# Fitting a minibinder to a Synergistota histidine kinase

How does a small protein grip a surface that mixes negative charge with oily side chains? Charged groups are costly to pull out of water without a partner, while hydrophobic ones favor burial. This site on a histidine kinase from Synergistota presents both to a 69-residue, two-helix minibinder.

Target sequence: MLEDLSAHVLDISENSTMAGADEVEITINEDEREDLLLFSVKDNGRGMSPEFVAKVTDPFTTTRTTRRVGMGLPFLRQSAELCGGALVIDSAVGVGTTITATFRYGSVDRPPLGDMPATVMTLVMGSPNVHWKYRHIINGREFLLDTDEIIEALDGDREMLASPDVGLWLRDNIREELAALRG

Starting binder: DGELLRILFKMLERLAEMIADIDRSGDDSEASRERRERLVRLYNSVRRHIAELMAEQREQRRREGEDEQ

Predicted structure:
């Protein structure tokens, strides 16, 4: 498995917007003492029935690889379980979806986290009308990006989030803040 | 490109106003204090990026002057 975790976050978050979410919260938690890497994506989109949740997590259905809602979840679950973790889906029709993946932080089989600053930039630029929250915790120290605060600082101009200049600035801002957390 | 610099200067002014608005509100809740801390960190980050861009512009002008030899 060569795909990094940020690619999974990107795919899951894009499906959140396709499900009609107007608020998406991405959480990364890196806790070396507890030997934990966790990511979650929480949205307020249409949600999934229990039957559909079972279908999207079934490793033996080829329809997952060809469907718009096919997010590679069986692959992600297998990767998480190989690393001593799990994939948990909490969803209800009319409420929304939370997908959580956990890994042993130190597992040699764990995919790298990947470029989360670039991933968040891509999501925000692609869906500037969605309220994005990006929370990243490293050994108890937290960074939170809230796009409503950014938009307010842009004098309410939500469309500026889709501009290349602001998008690249946002990526660089996140990189700087994460570097400070790793400190 | 000066477009990003203009955007960042406007952001800096707005962030200062947002922080001042929190201070004037008298809202002493934990949520309000956490939001204020985030806005201050964002303000400092924007100020640092402005300084970096301005330093890069000064260095570019120096190199262009040297290339005229």
């Amino acid at each position: 498995m060569l795909e990094d975790l940020s690619a999974h976050v990107l795919d899951i978050s894009e499906n959140s917007t396709m499900a009609g979410a107007d608020e998406v919260e991405i959480t990364i938690n890196e806790d070396e003492r507890e030997d934990l890497l966790l990511f979650s994506v929480k949205d307020n989109g249409r949600g999934m029935s229990p039957e559909f949740v079972a279908k999207v997590t079934d490793p033996f259905t080829t329809t997952r690889t060809t469907r718009r809602v096919g997010m590679g979840l069986p692959f992600l679950r297998q990767s998480a379980e190989l690393c001593g973790g799990a994939l948990v889906i909490d969803s209800a029709v009319g409420v929304g979806t939370t997908i959580t993946a956990t890994f042993r932080y130190g597992s040699v089989d764990r995919p790298p986290l990947g470029d989360m600053p670039a991933t968040v930039m891509t999501l925000v630029m692609g869906s500037p009308n969605v309220h994005w929250k990006y929370r990243h915790i490293i050994n108890g120290r937290e960074f939170l990006l809230d796009t409503d605060e950014i938009i307010e600082a842009l004098d309410g101009d939500r469309e500026m989030l889709a501009s290349p200049d602001v998008g690249l600035w946002l990526r660089d801002n996140i990189r700087e803040e994460l570097a400070a957390l790793r400190g | 490109d000066g477009e990003l610099l203009r955007i960042l200067f406007k952001m800096l002014e707005r962030l200062a106003e947002m922080i001042a608005d929190i201070d004037r509100s008298g809202d002493d809740s934990e949520a309000s204090r956490e939001r204020r801390e985030r806005l201050v960190r964002l303000y400092n980050s924007v100020r640092r990026h402005i300084a970096e861009l301005m330093a890069e512009q000064r260095e570019q002008r120096r190199r262009e002057g040297e290339d005229e030899q």

All structures and outcomes here are computed, with nothing measured in a laboratory.

The target's site combines hydrophobic Ala153, Leu154, Met160, Val166 and Trp169 with acids including Glu149, Glu152, Asp155, Asp165, Glu176 and Glu177. Residues numbered above 69 always belong to the target, and the others named here belong to the binder. Each design makes replacements in the reference, the best binder so far, and is compared with it.

## Design 1

Problem: What happens to binding if we go with D1N+R14Q+L15F?

Solution: Predicted binding gets weaker, so the start remains the reference. Binder Arg14, on the first helix, forms salt bridges with target Glu152 and Asp155. Neutral glutamine hydrogen-bonds to Asp155 but lets go of Glu152. Phe15 rests against Ala153 as leucine does, and Asn1 removes a negative charge near Asp165. The lost charge pairing is a plausible cause, though it is not isolated.

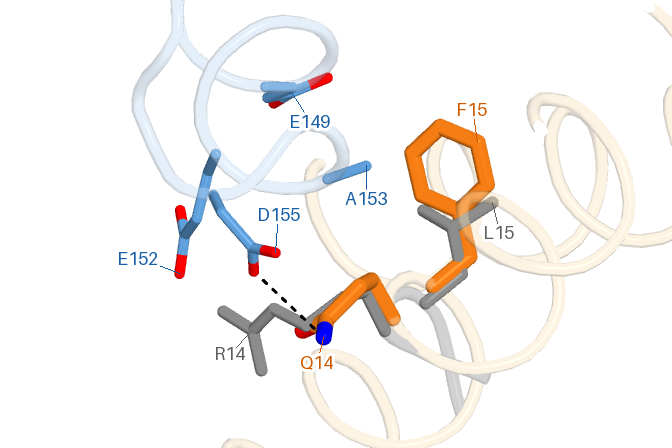
R14Q and L15F are shown with target Glu149, Glu152, Ala153 and Asp155, with old side chains gray, new ones orange and target residues blue. The close-ups each come from a single predicted structure, whose polar contacts are dashed; the description keeps to bonds found in a majority of the models.

## Design 2

Problem: Does binding rise after L4V+L15M+L42N?

Solution: No, it is predicted to fall, and the reference stays. Val4 and Met15 preserve their positions' contacts. On the second helix, Asn42 still meets target Trp169 and adds a hydrogen bond to Asn173, but binder Ile7 leaves Val166 and Leu8 leaves Trp169. New polar contacts apparently fail to repay the thinner hydrophobic packing.

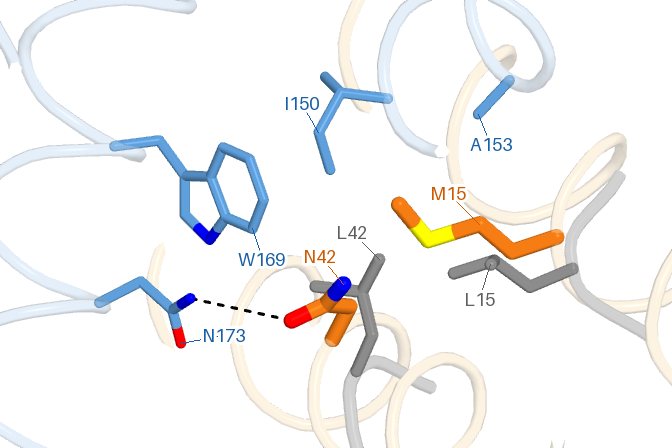
L42N and L15M appear with target Ile150, Ala153, Trp169 and Asn173.

## Design 3

Problem: Is D1E+L8E+R14Q likely to improve, impair or maintain binding?

Solution: It is expected to impair binding and is dropped. Binder Leu8 lies against target Trp169, whereas charged Glu8 only grazes the ring. Gln14 again gives up arginine's salt bridges, and Glu1 finds no lasting partner. Both the hydrophobic and the electrostatic loss could contribute.

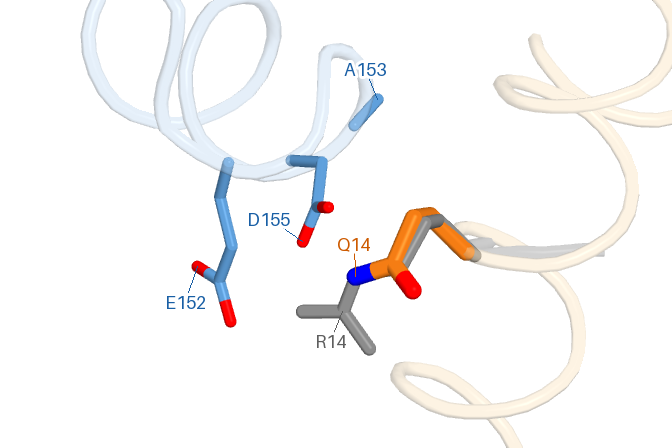
R14Q is drawn with target Glu152, Ala153 and Asp155.

## Design 4

Problem: What happens to binding with G2A+R35K?

Solution: Predicted binding improves, and this becomes the reference. Binder Arg35 pairs with target Glu149 and Glu152, while Lys35 simply leans on Glu149, so the contacts do not explain the gain. Ala2 makes no lasting contact, but alanine favors helices more than glycine does and may steady the first helix.

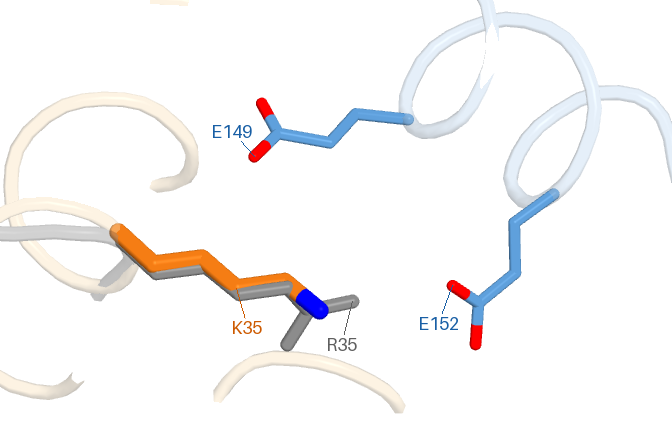
R35K is shown with target Glu149 and Glu152.

## Design 5

Problem: Does binding rise after L8M+M11I+R14Y?

Solution: No, predicted binding falls sharply, and the replacements are discarded. In the reference, binder Leu8 and Met11 both touch target Trp169, Met11 also meets Ala153 and Leu154, and Arg14 pairs with nearby acids. The altered binder cannot be placed reliably, so its contacts are unknown. Reshaping this hydrophobic face while removing a charge may be too disruptive.

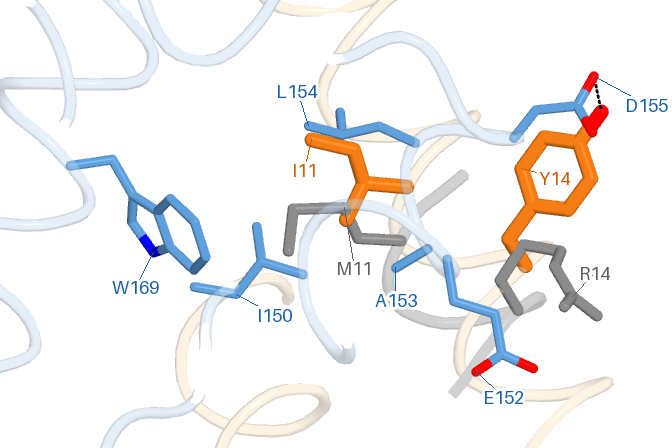
R14Y and M11I appear with target residues including Glu152, Leu154, Asp155 and Trp169.

## Design 6

Problem: Should R38H+H49N improve, impair or maintain binding?

Solution: It impairs modelled binding, leaving the reference unchanged. Binder His38 still touches target Leu144 but lacks arginine's salt bridge to Glu149. Asn49 keeps contact with Trp169 and adds hydrogen bonds to Asn173 and Glu176, yet binder Leu42 loses Ile150 and Trp169. These losses seem to outweigh the extra hydrogen bonding.

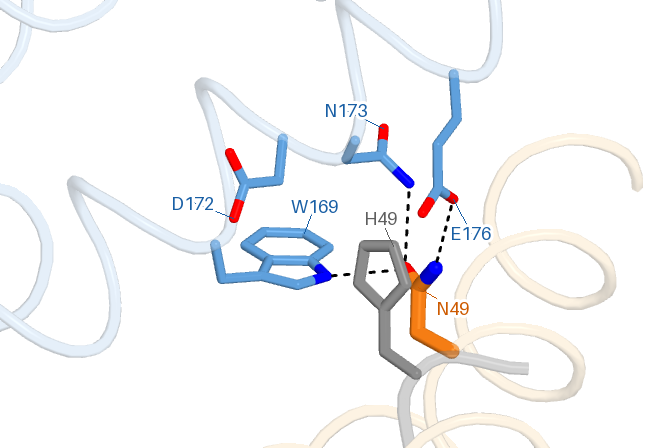
H49N is drawn with target Trp169, Asp172, Asn173 and Glu176.

## Design 7

Problem: What happens to binding if we go with I7T+V46P?

Solution: Predicted binding gets much weaker, so neither is kept. Binder Ile7 spans target Met160 and Val166, while the smaller, polar threonine reaches only Met160. Pro46 touches Trp169 as valine does, but proline cannot donate a backbone hydrogen bond and may distort the second helix. Shifted contacts at binder Ser45 and His49 fit that reading.

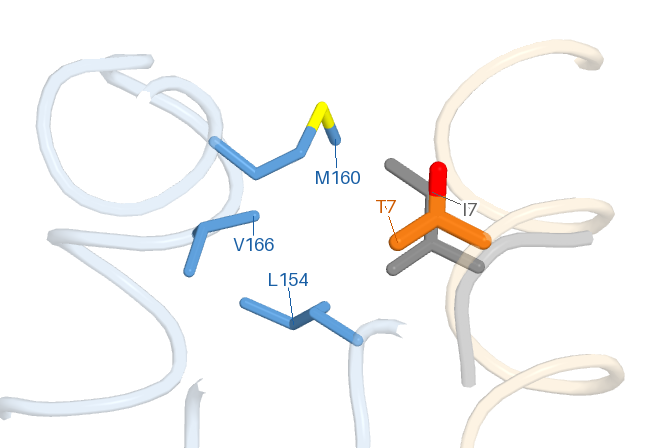
I7T is shown with target Leu154, Met160 and Val166.

## Design 8

Problem: Does binding rise after R41T+S45G+E52R?

Solution: Yes, it is predicted to rise, and all three join G2A+R35K in the reference. Binder Glu52 puts a negative charge near target Glu176, and arginine turns that repulsion into a salt bridge. Binder Arg48 also gains a bridge to Glu177. Position 41 only brushes Glu177 before and after, while Gly45 gives up serine's hydrogen bonds to Asn173 and Glu176. Better charge matching is a reasonable explanation, although no replacement is tested alone.

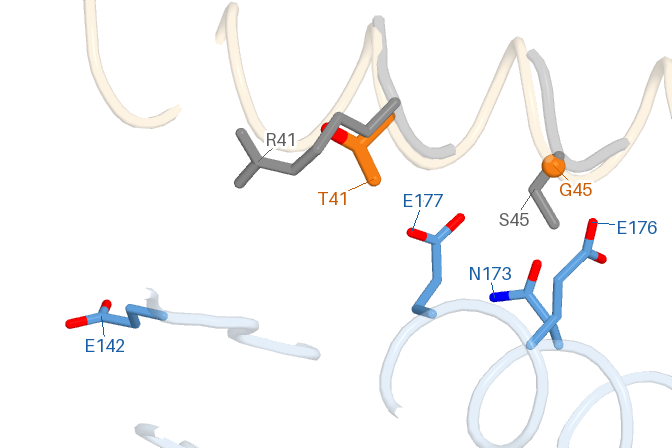
S45G and R41T appear with target Glu142, Asn173, Glu176 and Glu177.

## Design 9

Problem: Is E13A+D28R likely to improve, impair or maintain binding?

Solution: It is expected to impair binding greatly and is set aside. Neither binder position 13, in the first helix, nor 28, in the connecting loop, holds the target before or after. Arg14 shifts some packing from Asp155 to Glu152, which hardly explains so large a decline.

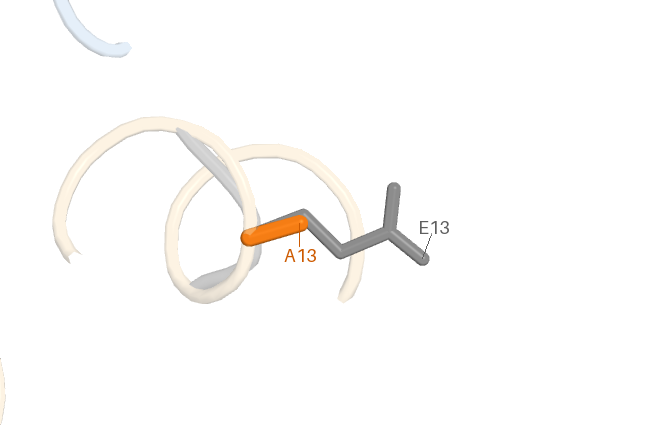
E13A is shown, with no target residue close enough to draw.

## Design 10

Problem: What happens to binding with E13A+D28R+E64Q?

Solution: Computed binding gets weaker, and the reference holds. The decline is milder than with E13A+D28R alone, but binder position 64 also lacks a lasting target partner as either residue. The contacts offer no explanation.

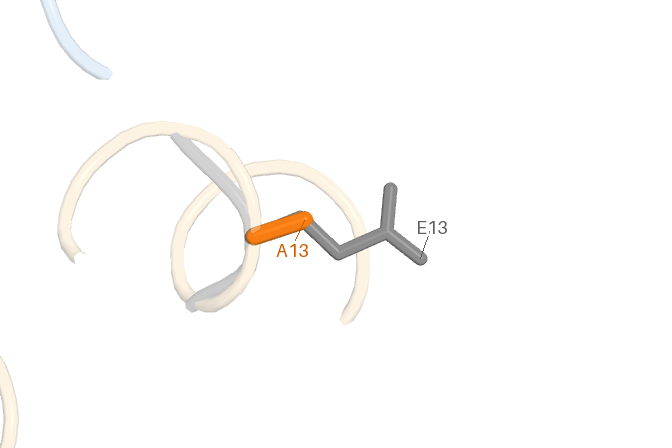
E13A appears without any target residue in drawing range.

## Design 11

Problem: Does binding rise after E13A+S32A+H49S?

Solution: No, it is predicted to fall, so the design is dropped. Binder His49 rests against target Trp169, and serine substitutes a hydrogen bond for that packing. A small hydroxyl may be a poor exchange for a ring, though the replacements at 13 and 32, both off the interface, could also matter.

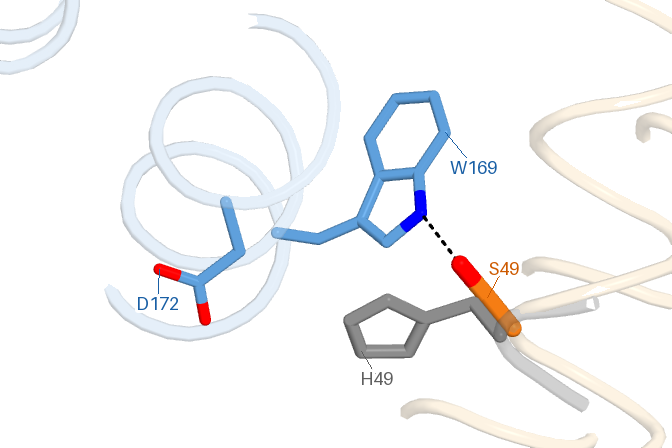
H49S is drawn with target Trp169 and Asp172.

## Design 12

Problem: Should D27S+H49S improve, impair or maintain binding?

Solution: It impairs predicted binding and is not kept. Binder Ser49 again trades packing on target Trp169 for a hydrogen bond, while loop position 27 stays out of steady contact. The repeat strengthens the case for histidine without proving it.

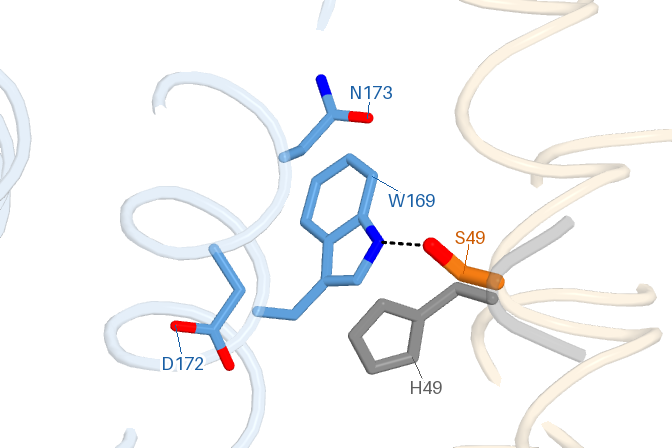
H49S is shown with target Trp169, Asp172 and Asn173.

## Design 13

Problem: What happens to binding if we go with L8S+L39Q+R52I?

Solution: Modelled binding gets far weaker, and the reference stands. The replacements remove the binder leucines lying against target Trp169 and Glu149, along with the arginine paired with Glu176. No dependable arrangement of the complex emerges, so lost packing and charge pairing are only inferred causes.

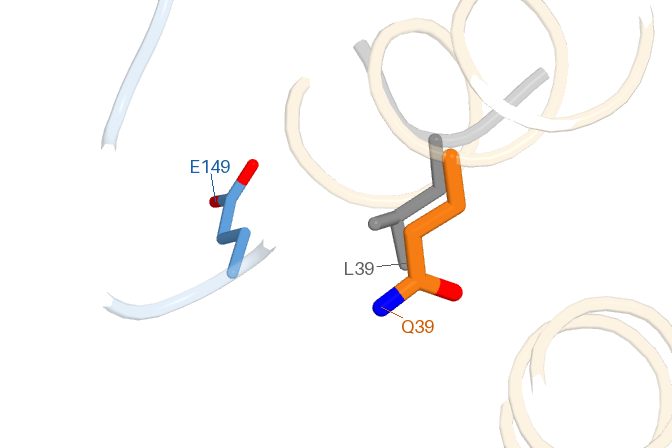
L39Q appears with target Glu149.

## Design 14

Problem: Does binding rise after E56I+R63A?

Solution: No, predicted binding stays about flat, and the reference is retained. Both positions lie late in the binder's second helix and engage the target neither before nor after, which may be why their charges are dispensable.

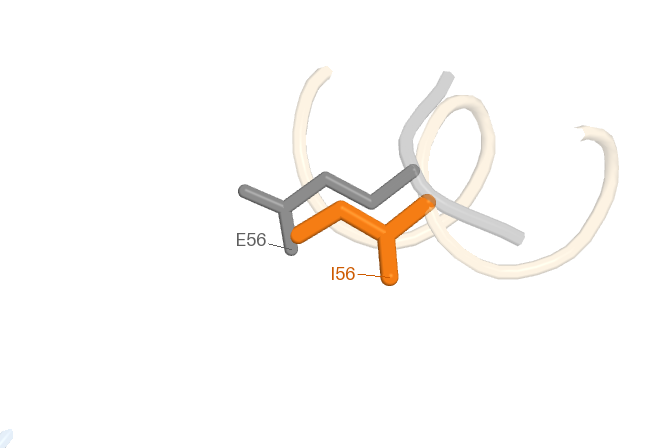
E56I is shown, with no target residue near enough to include.

## Design 15

Problem: Is E30A+R63A likely to improve, impair or maintain binding?

Solution: It is expected to roughly maintain binding and is not adopted. Binder Glu30 and Arg63, toward opposite ends of the second helix, have no lasting target contacts to lose, and the alanines add none.

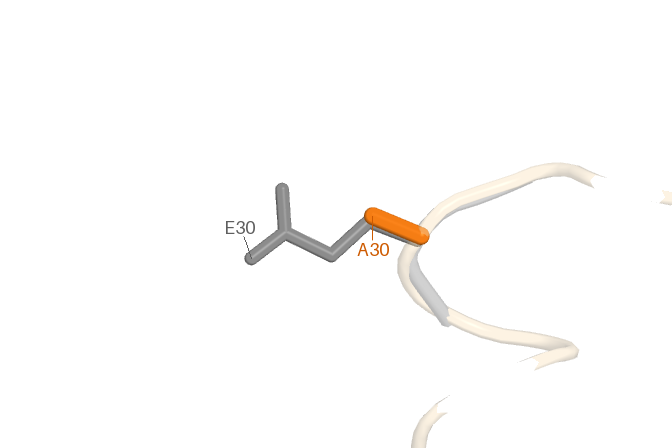
E30A is drawn without target residues, as none is close enough.

## Design 16

Problem: What happens to binding with S32A+R63A?

Solution: Very little, as predicted binding is roughly unchanged, and the reference stays. Neither binder position holds the target in either form. Tolerance of Ala32 here suggests that the decline in design 11 owes more to its other replacements.

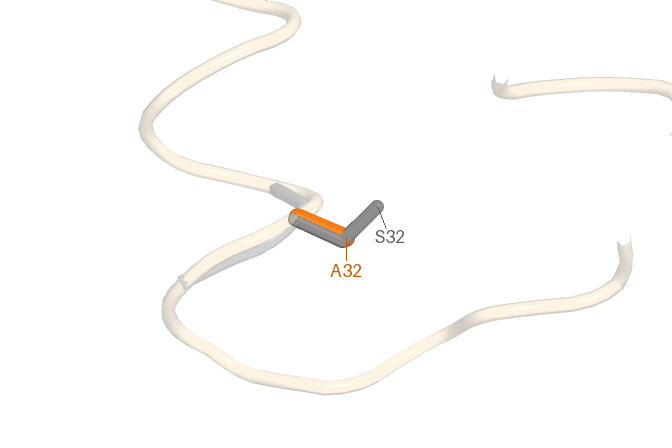
S32A appears with no target residue in drawing range.

## Design 17

Problem: Does binding rise after E3Q+M18A?

Solution: No, predicted binding falls steeply, and both are discarded. Binder Met18 lies across target Glu152 and Ala153, contacts that the short alanine loses, and the salt bridge from binder Arg14 to Glu152 also disappears. Gln3 loses only a glancing touch on Asp165. Methionine is thus the likelier loss, perhaps because it also helps position Arg14.

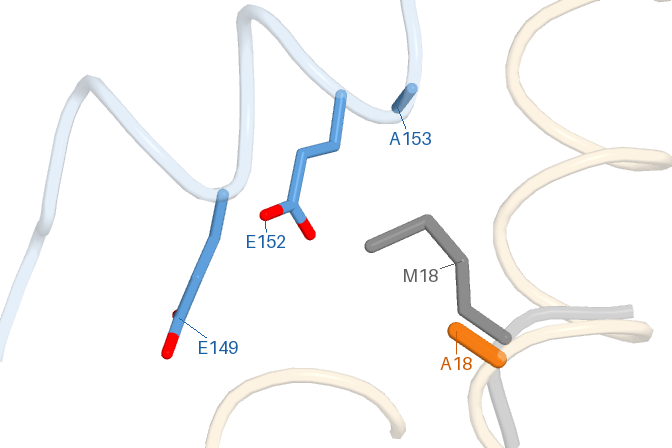
M18A is shown with target Glu149, Glu152 and Ala153.

## Design 18

Problem: Should D28R+E66L improve, impair or maintain binding?

Solution: It impairs computed binding, so the reference remains. Neither binder position has a steady target contact before or after, leaving the result unexplained. Every design carrying D28R fares worse, hinting that Asp28 supports the loop's shape, but that replacement is never tested alone.

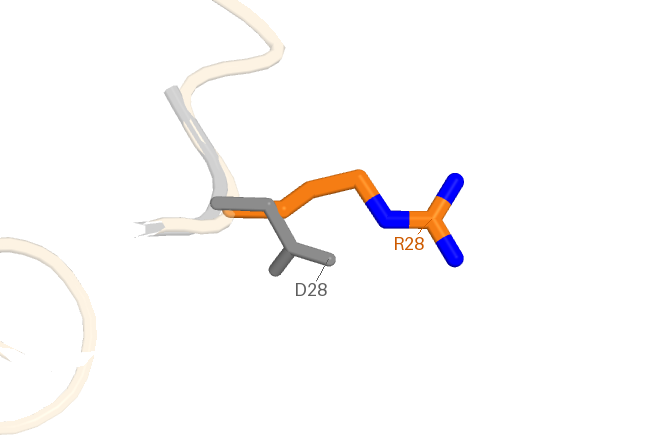
D28R is drawn with no target residue close enough to show.

## The resulting binder

The best design overall is design 8, which carries G2A+R35K+R41T+S45G+E52R. Its interface is confidently modelled, and its predicted binding is far better than that of the start.

Final binder: DAELLRILFKMLERLAEMIADIDRSGDDSEASREKRERLVTLYNGVRRHIARLMAEQREQRRREGEDEQ

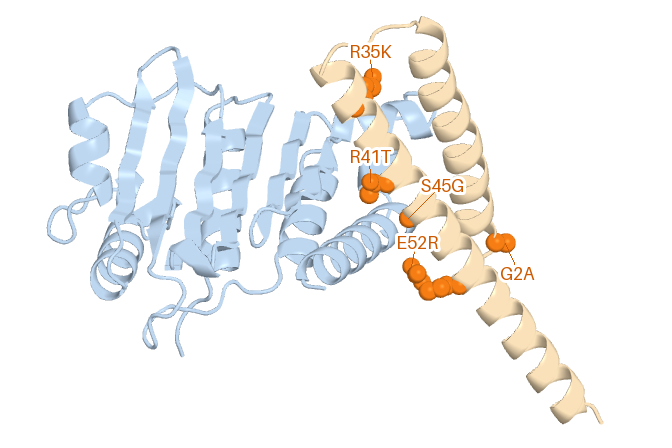
The whole final complex shows the target in pale blue, the binder in pale orange and the side chains that differ from the start as orange spheres.

## What does this target want from a binder?

The predictions favor a hydrophobic center. Binder Leu8, Met11, Leu42 and Val46 gather around target Trp169, joined by the ring of His49. Ile7 covers Met160 and Val166, while Leu15 and the long Met18 cover Ala153.

Around that center, they favor positive side chains that reach the target's acids: Arg14 for Glu152 and Asp155, Lys10 for Asp155, Arg38 for Glu149, Arg48 for Glu176 and Glu177, and Arg52 for Glu176. Not every polar contact is needed, since the improved designs give up salt bridges at binder position 35 and hydrogen bonds at 45.

Because the replacements come in groups, advice on single positions remains an inference. The predictions argue against small or polar substitutes in the hydrophobic center, neutral residues at 14 and 38, an acid facing Glu176, proline within the second helix and arginine at loop position 28. Binder positions 30, 32, 56 and 63 appear to leave the most room for change.